# Fitting a helical minibinder to peptidyl-tRNA hydrolase

This site on peptidyl-tRNA hydrolase mixes hydrophobic side chains with charged ones, most of them acidic. A binder has to cover the greasy parts without stripping water from charges it cannot pair. Our candidate is a helical minibinder of 92 residues.

Target sequence: MGKIVEYILVNKELNMGVGKIAGQVAHVQTVIDNKIFELDDKIYFLSEEILDEDIMDTRFAKEKELINNYYDWFHTGPQTKIILRAKEKDLLKAIDMGAIYIIDKGLTEIPPGSLTAVGFFPQPKDNLVDFTKKFQLL

Starting binder: PSEWDKKLDKLMSRYGFTEKEKAETFKVIKGNSFDELEQIDIDLTEEILAQGFVNQFQFNWLIELVETSDYKQLQEFHIKLVALYLRIKAEQ

This is the structural model for those sequences.
Amino acid sequence: MGKIVEYILVNKELNMGVGKIAGQVAHVQTVIDNKIFELDDKIYFLSEEILDEDIMDTRFAKEKELINNYYDWFHTGPQTKIILRAKEKDLLKAIDMGAIYIIDKGLTEIPPGSLTAVGFFPQPKDNLVDFTKKFQLL
Amino acid sequence: PSEWDKKLDKLMSRYGFTEKEKAETFKVIKGNSFDELEQIDIDLTEEILAQGFVNQFQFNWLIELVETSDYKQLQEFHIKLVALYLRIKAEQ
């Protein structure tokens, strides 16, 4: 299994100060963590109440891989996060690729409903490097 | 009895169904179309929620499984929902 990393893309087209950027990145991490915990709970419940080997092999293989990648990332290394800056069109592309997104409520220096950041679940770096290699570090 | 019926019977035995409970369950499975069984399972899942045996998140996940199952999967799932319901009834 390759190195597990978490990629986060911040919208470079918005005029965000460093404090706002830090808050949005933290919010992405909060959403990622909560989605994993909810998914882990779902898989556990279904496993306890549903005894169907076909579910184990086909319908939940991707979810189980996602959960395994997250806990490998969390427990076995430094929880590597790679923060990149990208244009909104690329954030939208990342969403199509499965990234979690954050919409700002407009309580700060940017317009309400702005797409501020997206984050991929922790996964092998090689899954995303062809897409992410074109973006610069924040 | 078909190979599929034998599988369903074996599943009910695994969950500890009595012969009466098996007969009643087969009557429902055999006596209802796919759409009818789907509605029965939605209703049964609602009752399981109403009895407090699952929370709203677990209810939503069960409904999703009912709605995404083909007919054979739904028949197996029906047996599991009945097993859950019988456990609730025994605890009351």

All structures and binding outcomes here are computed, not measured. Mutations are always in the binder, and each variant is built on the running best and compared with it. The starting design has no reliably modelled position on the target.

## 1. W61->R and K80->M

The W61->R, K80->M variant is predicted to bind worse than the start, and is dropped. Neither design settles into a dependable arrangement on the target, so there are no contacts to explain the loss, and we cannot assign it to either mutation.

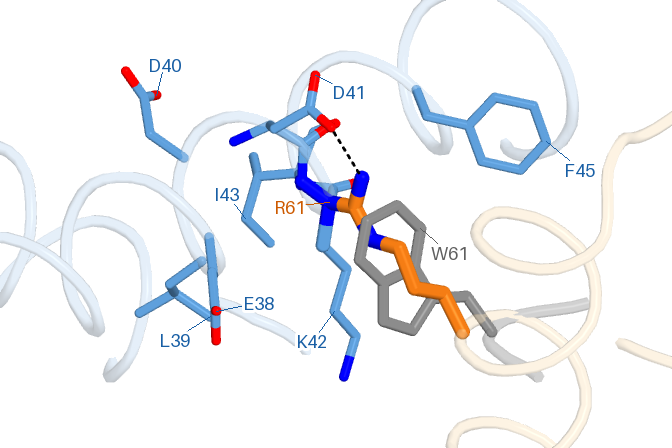
W61->R by target E38, D41, K42 and F45, with the old side chain gray, the new one orange and target residues blue. Only one of the repeated predictions is pictured each time, with dashes for its possible hydrogen bonds; only those that persist from model to model count as bonds in the text.

## 2. L84->F

With L84->F, predicted binding improves, giving a new running best. The binder now takes up a well-defined position, with F84 on helix 5 lying against target E49 and I50. The ring probably offers these side chains a broader surface than leucine does, enough to help seat the helix.

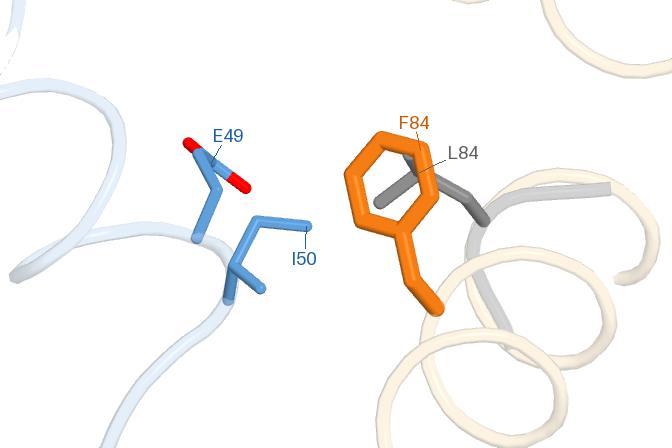
L84->F beside target E49 and I50.

## 3. W61->S

Modelled binding strength for W61->S is lower than for the running best. W61, on helix 4, rests against target D41, K42 and F45, and with serine the binder's placement becomes uncertain. An indole can span an aromatic ring and the carbon stems of charged neighbours, which serine is presumably too small to do.

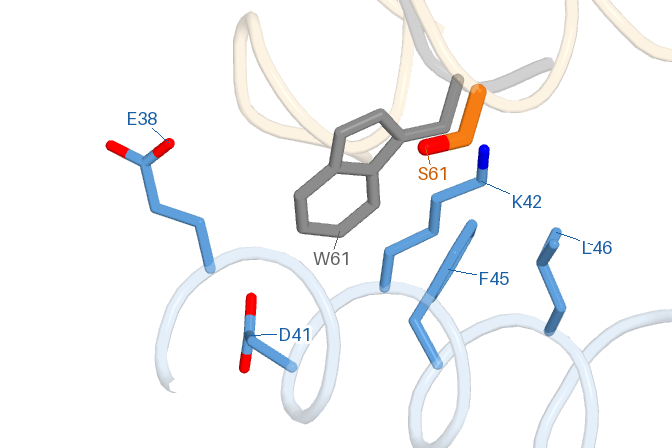
W61->S among target E38, D41, K42, F45 and L46.

## 4. Q58->I

The Q58->I variant is dropped, with far worse predicted binding. Q58 on helix 4 leans on target F45, and the mutant has no dependable docking. Although isoleucine looks a natural partner for phenylalanine, its branched shape may fit poorly here, or the position may need some polarity.

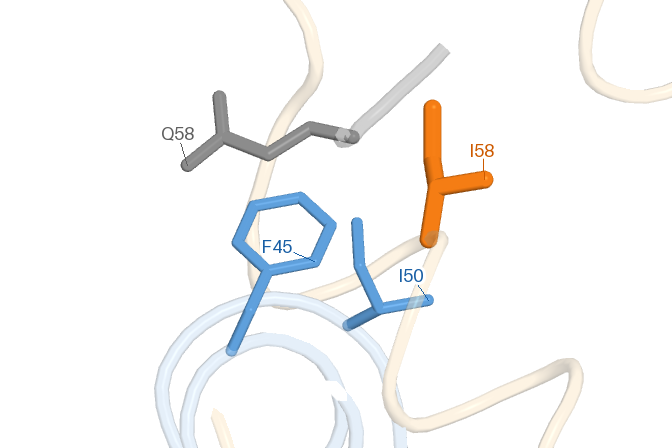
Q58->I laid onto the earlier design's pose, near target F45 and I50.

## 5. Y15->Q and F57->K

For Y15->Q with F57->K, computed binding improves, and both are carried forward. On helix 1, Y15 only grazes target I50, while Q15 grazes target D52 instead. On helix 4, F57 has no lasting partner, whereas K57 lies against target E38 and forms a salt bridge. That charge pair is a plausible source of the gain, but neither mutation is tested alone.

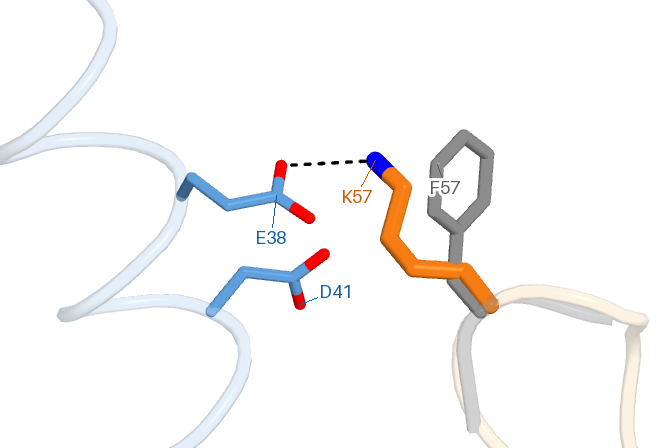
F57->K beside target E38 and D41.

## 6. H78->Y and K80->Q

Predicted affinity with H78->Y and K80->Q is far lower than for the running best, and the complex is no longer well defined. Both sit on helix 5, where H78 makes no persistent contact but K80 touches target I50 and pairs with target D52. Glutamine cannot keep that salt bridge, though the tyrosine could also be disturbing the binder itself.

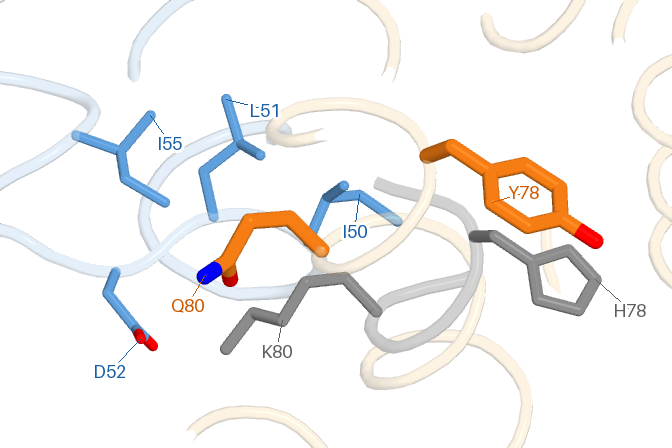
K80->Q and H78->Y laid onto the earlier design's pose, with target I50, L51, D52 and I55.

## 7. Q73->A and R87->Y

The Q73->A, R87->Y variant is expected to bind worse and is set aside. Both are helix 5 positions, and residue 73 only brushes target R59 either way. R87 holds target E49 through a salt bridge and a hydrogen bond to its backbone, and tyrosine keeps neither. Losing that grip is the likelier cause.

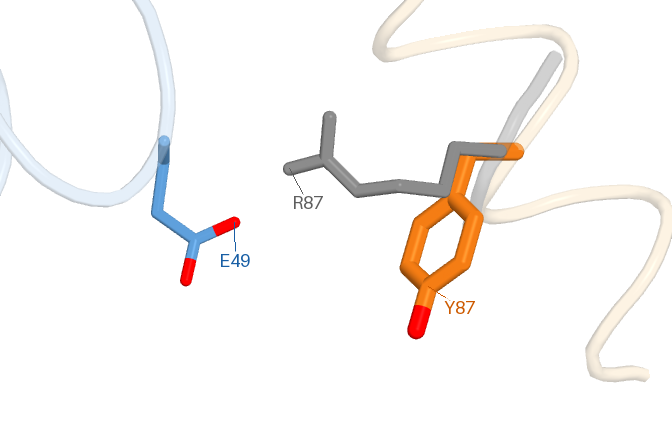
R87->Y beside target E49.

## 8. Q58->F and K80->I

When Q58->F joins K80->I, predicted binding worsens sharply and the binder cannot be placed reliably. The variant replaces both the glutamine against target F45 and the lysine that reaches target I50 and D52. A rigid ring and a branched chain may each fit less well than those flexible residues, but their effects cannot be separated.

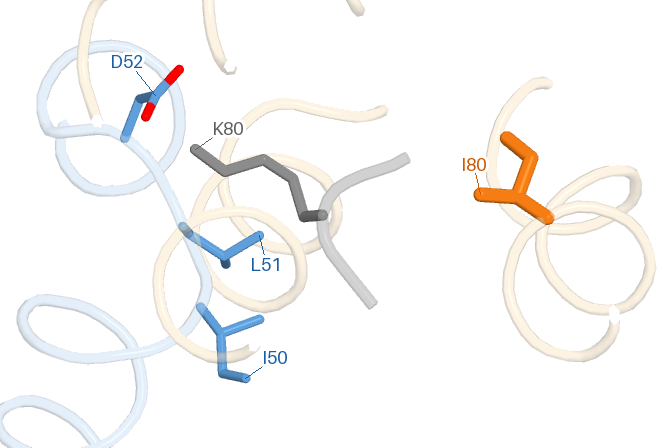
K80->I laid onto the earlier design's pose, near target I50, L51 and D52.

## 9. K80->M

Computed binding strength for K80->M alone is far higher than for the running best, so it is kept. The salt bridge to target D52 goes, but methionine nestles among target I50, L51, D52 and I55. This patch seems to prefer a flexible, unbranched hydrophobe, which would fit the poor showing of the glutamine and isoleucine variants. In variant 1, W61->R or the different background may have masked the benefit.

The interface also shifts. Binder L11, Q73 and E76 gain contact with target D52, R59 and I55, respectively, while binder K57 loses its bridge to target E38 and binder F77 leaves target I50.

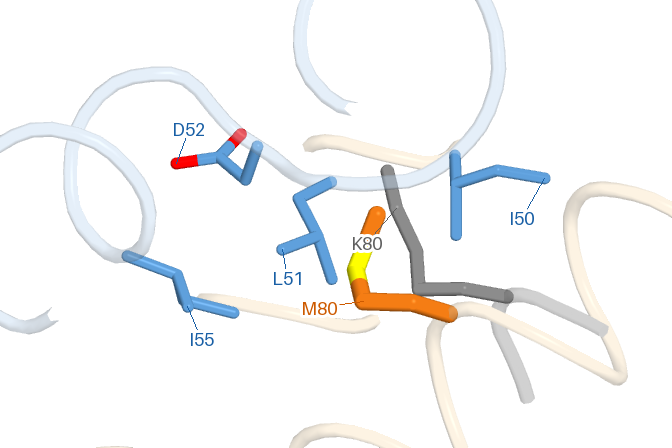
K80->M among target I50, L51, D52 and I55.

## 10. T68->Q and S69->D

The T68->Q, S69->D variant brings no real predicted gain or loss, and is not kept. T68 on helix 4 and S69 in the following loop both hydrogen-bond to target R59, and neither replacement holds on to the target. Binder E76 picks up a salt bridge to that arginine, which may compensate.

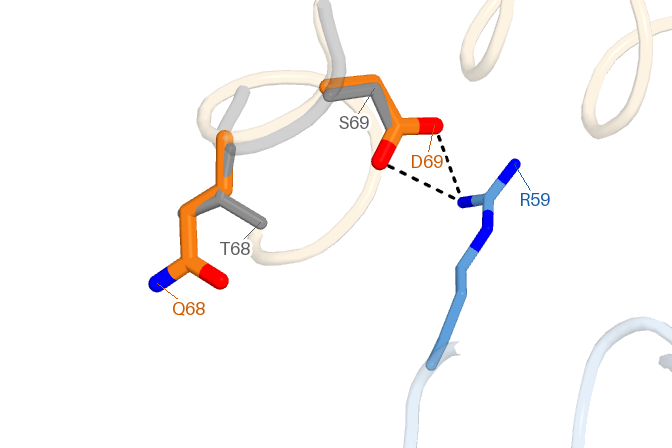
T68->Q and S69->D near target R59.

## 11. F77->D and F84->W

With F77->D and F84->W, modelled binding worsens greatly, and no clear docking remains. These helix 5 phenylalanines cover adjoining ground, F77 against target L51 and F84 against target E49 and I50. Putting a carboxylate beside leucine is probably costly, although the larger ring at 84 may contribute.

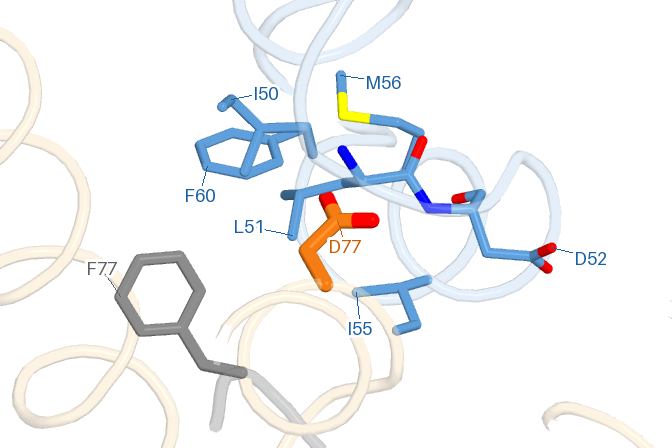
F77->D laid onto the earlier design's pose, near target I50, L51, I55 and F60.

## 12. W61->M and F77->L

Predicted affinity for W61->M with F77->L is about level with the running best, which stays. Methionine reaches target D41, K42 and F45 just as tryptophan does, suggesting that position 61 needs nonpolar reach more than aromaticity. L77 only skims target I50 and L51, a lighter contact than F77 makes, while binder L65 gains a backbone hydrogen bond to target R59.

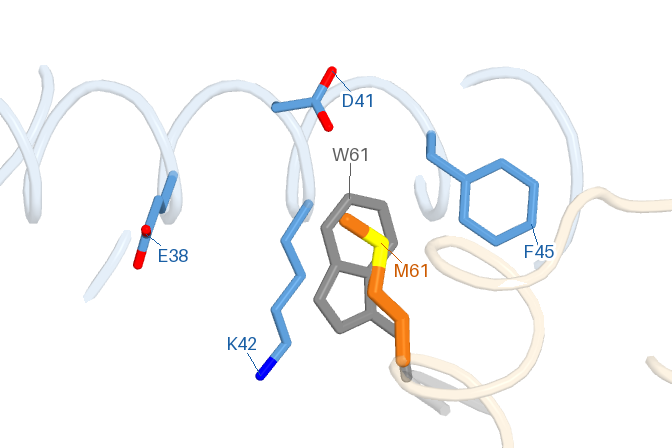
W61->M among target E38, D41, K42 and F45.

## 13. E76->D and R87->L

The E76->D, R87->L variant is discarded, as it is predicted to bind far worse. Its position on the target is unresolved. On helix 5, aspartate shortens the side chain that reaches target I55, and leucine cannot reproduce arginine's polar bonds to target E49. As in variant 7, removing R87 accompanies a loss, but again alongside another mutation.

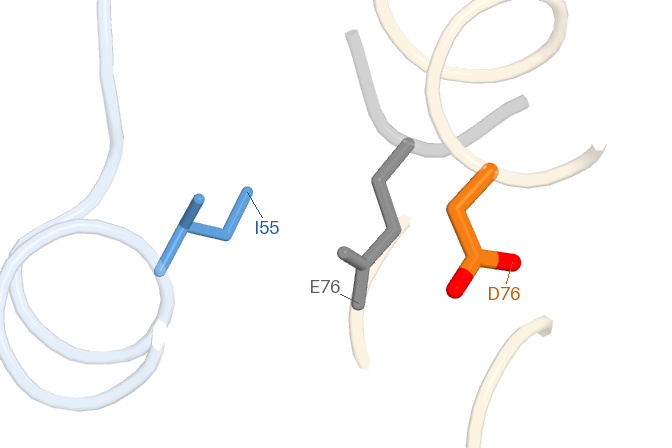
E76->D laid onto the earlier design's pose, beside target I55.

## 14. L11->R and L65->V

For L11->R with L65->V, predicted binding improves, and both enter the running best. L11 on helix 1 touches target D52 and I55; arginine keeps the I55 contact and forms salt bridges with target D52 and D54. On helix 4, L65 lies against target L51 and F60, whereas the smaller valine meets target L46 and makes a backbone hydrogen bond to target R59.

Binder K57 regains its bridge to target E38, while binder E76 and M80 let go of target I55 and I50, respectively. This variant alone cannot tell us which mutation matters.

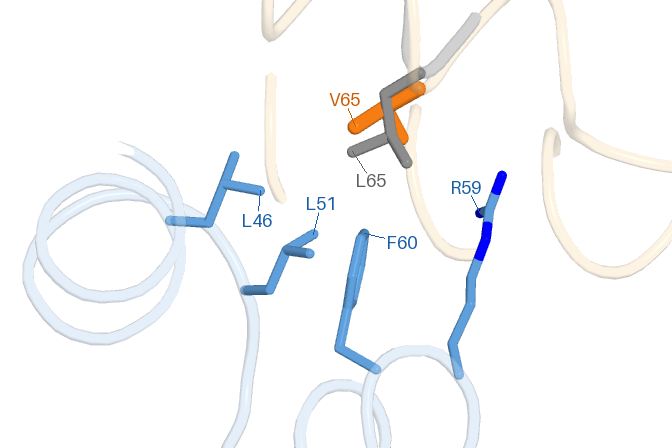
L65->V among target L46, L51, R59 and F60.

## 15. W61->E

Modelled binding strength for W61->E falls below that of the running best. Glutamate still touches target K42, but leaves target F45 and brings a negative charge close to target D41. Binder K57 also loses its salt bridge, though M80 recovers target I50. Repulsion and lost nonpolar cover probably both count.

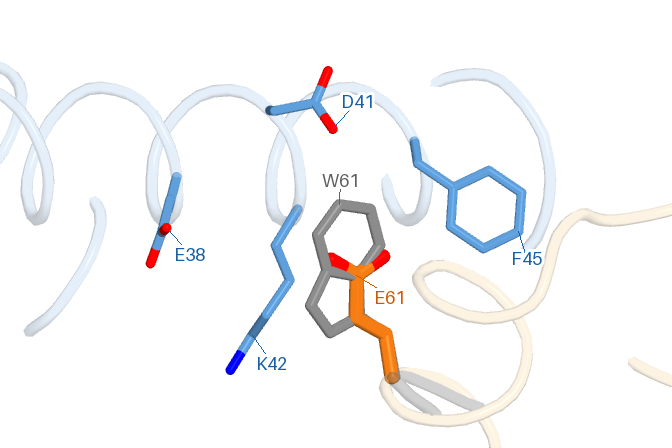
W61->E among target E38, D41, K42 and F45.

## 16. Q58->H

The Q58->H variant is predicted to bind about equally well, so glutamine stays. Histidine keeps the contact with target F45. Elsewhere, binder E76 and M80 regain target I55 and I50, and K57 loses its bridge. Glutamine and histidine share a flat, polar end, which may be what the isoleucine and phenylalanine variants lack.

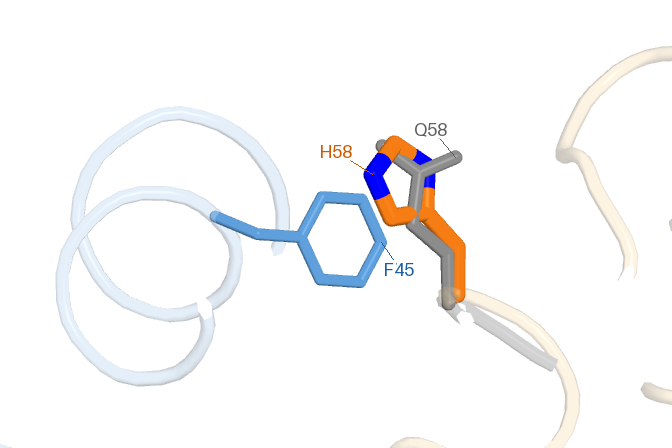
Q58->H beside target F45.

## 17. R11->L

With the reversion R11->L, computed binding holds, and the running best keeps arginine. Leucine touches target D52 and I55 but gives up the salt bridges. Binder K57 loses its bridge too, and T68 its backbone bond to target R59, while E76 and M80 regain target I55 and I50. Since this variant retains V65, the gain in variant 14 appears to come mainly from L65->V.

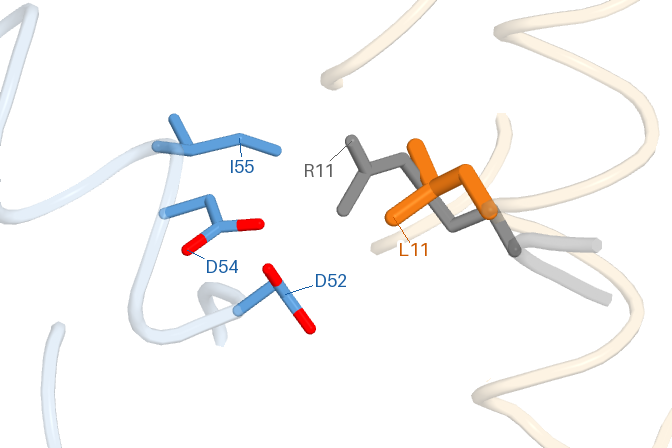
R11->L near target D52, D54 and I55.

## 18. R11->I and L62->A

Expected affinity for R11->I with L62->A is far below that of the running best. I11 scarcely reaches target D52, and binder Q15 loses its hydrogen bond to that residue. On helix 4, L62 sits against target F45 and I50, and alanine holds neither. Renewed packing by binder E76 and M80 does not make up the difference. Because the salt bridges at 11 seem dispensable, the gap at 62 is the stronger suspect, though it is not isolated.

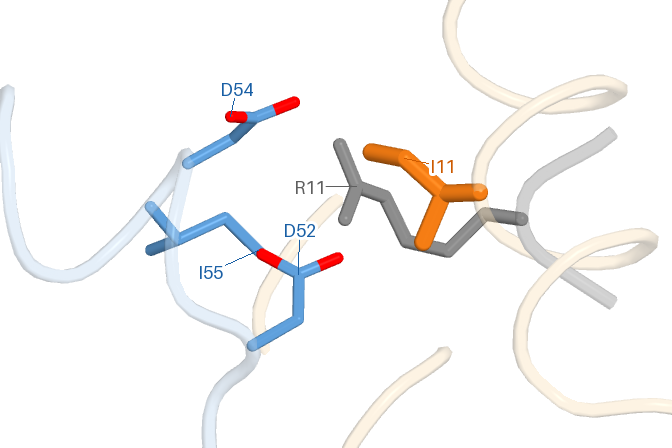
R11->I near target D52, D54 and I55.

## 19. E64->Y and F84->W

The E64->Y, F84->W variant is dropped, with worse predicted binding. On helix 4, tyrosine trades a salt bridge to target K42 for simple packing. W84 still covers target E49 and I50 and adds a hydrogen bond to E49, but binder R87 loses its bridge to that glutamate. Binder M80 also exchanges target I55 for I50. The lost charge pairs may outweigh the new bond, with either mutation potentially responsible.

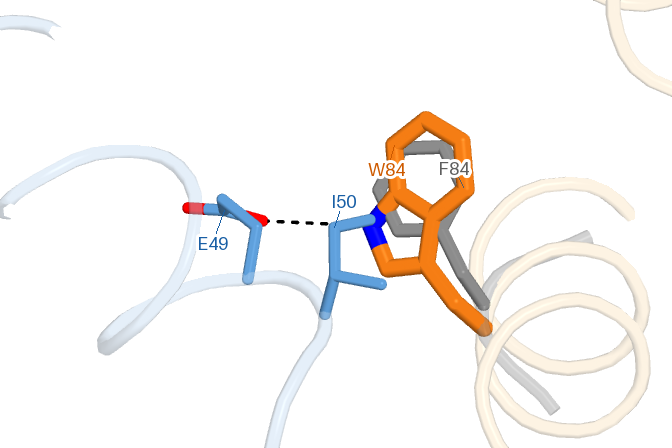
F84->W beside target E49 and I50.

## The resulting interface

The best design overall is variant 14, predicted to bind far better than the start and with a confidently modelled interface. It carries L11->R, Y15->Q, F57->K, L65->V, K80->M and L84->F.

Final binder: PSEWDKKLDKRMSRQGFTEKEKAETFKVIKGNSFDELEQIDIDLTEEILAQGFVNQKQFNWLIEVVETSDYKQLQEFHIMLVAFYLRIKAEQ

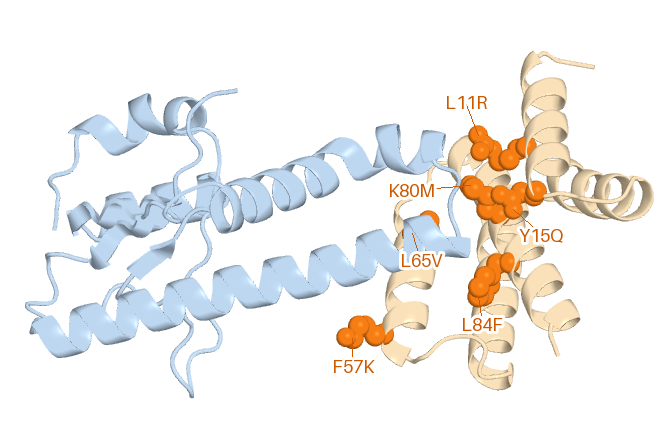
The whole final complex, target pale blue and binder pale orange, with side chains that differ from the start as orange spheres.

The predictions favor a nonpolar centre built from binder helices 4 and 5. The clearest gains come from flexible M80 against target L51, D52 and I55, and aromatic F84 against target E49 and I50. Position 61 wants a long, largely nonpolar side chain over target F45, with a flat, polar glutamine or histidine at 58 alongside. Compact V65 suits target L46, while L62 and F77 complete the cover of target F45, I50 and L51.

Around that centre, the favored design matches charges: binder R87 with target E49, E64 with target K42, K57 with target E38, and R11 and R14 with target D52 and D54. Of these, R87 has the best case for being kept, although it is only ever changed in paired mutations. The bridges from R11 appear replaceable, as do the hydrogen bonds from T68 and S69 to target R59.

The predictions argue against a small or acidic residue at 61, isoleucine at 58, and keeping lysine at 80 for its salt bridge. Less directly, they discourage alanine at 62, aspartate at 77, glutamine or isoleucine at 80, and tryptophan at 84. Acidic as this site is, they favor fitting its hydrophobic surface closely first and pairing charges around the edge.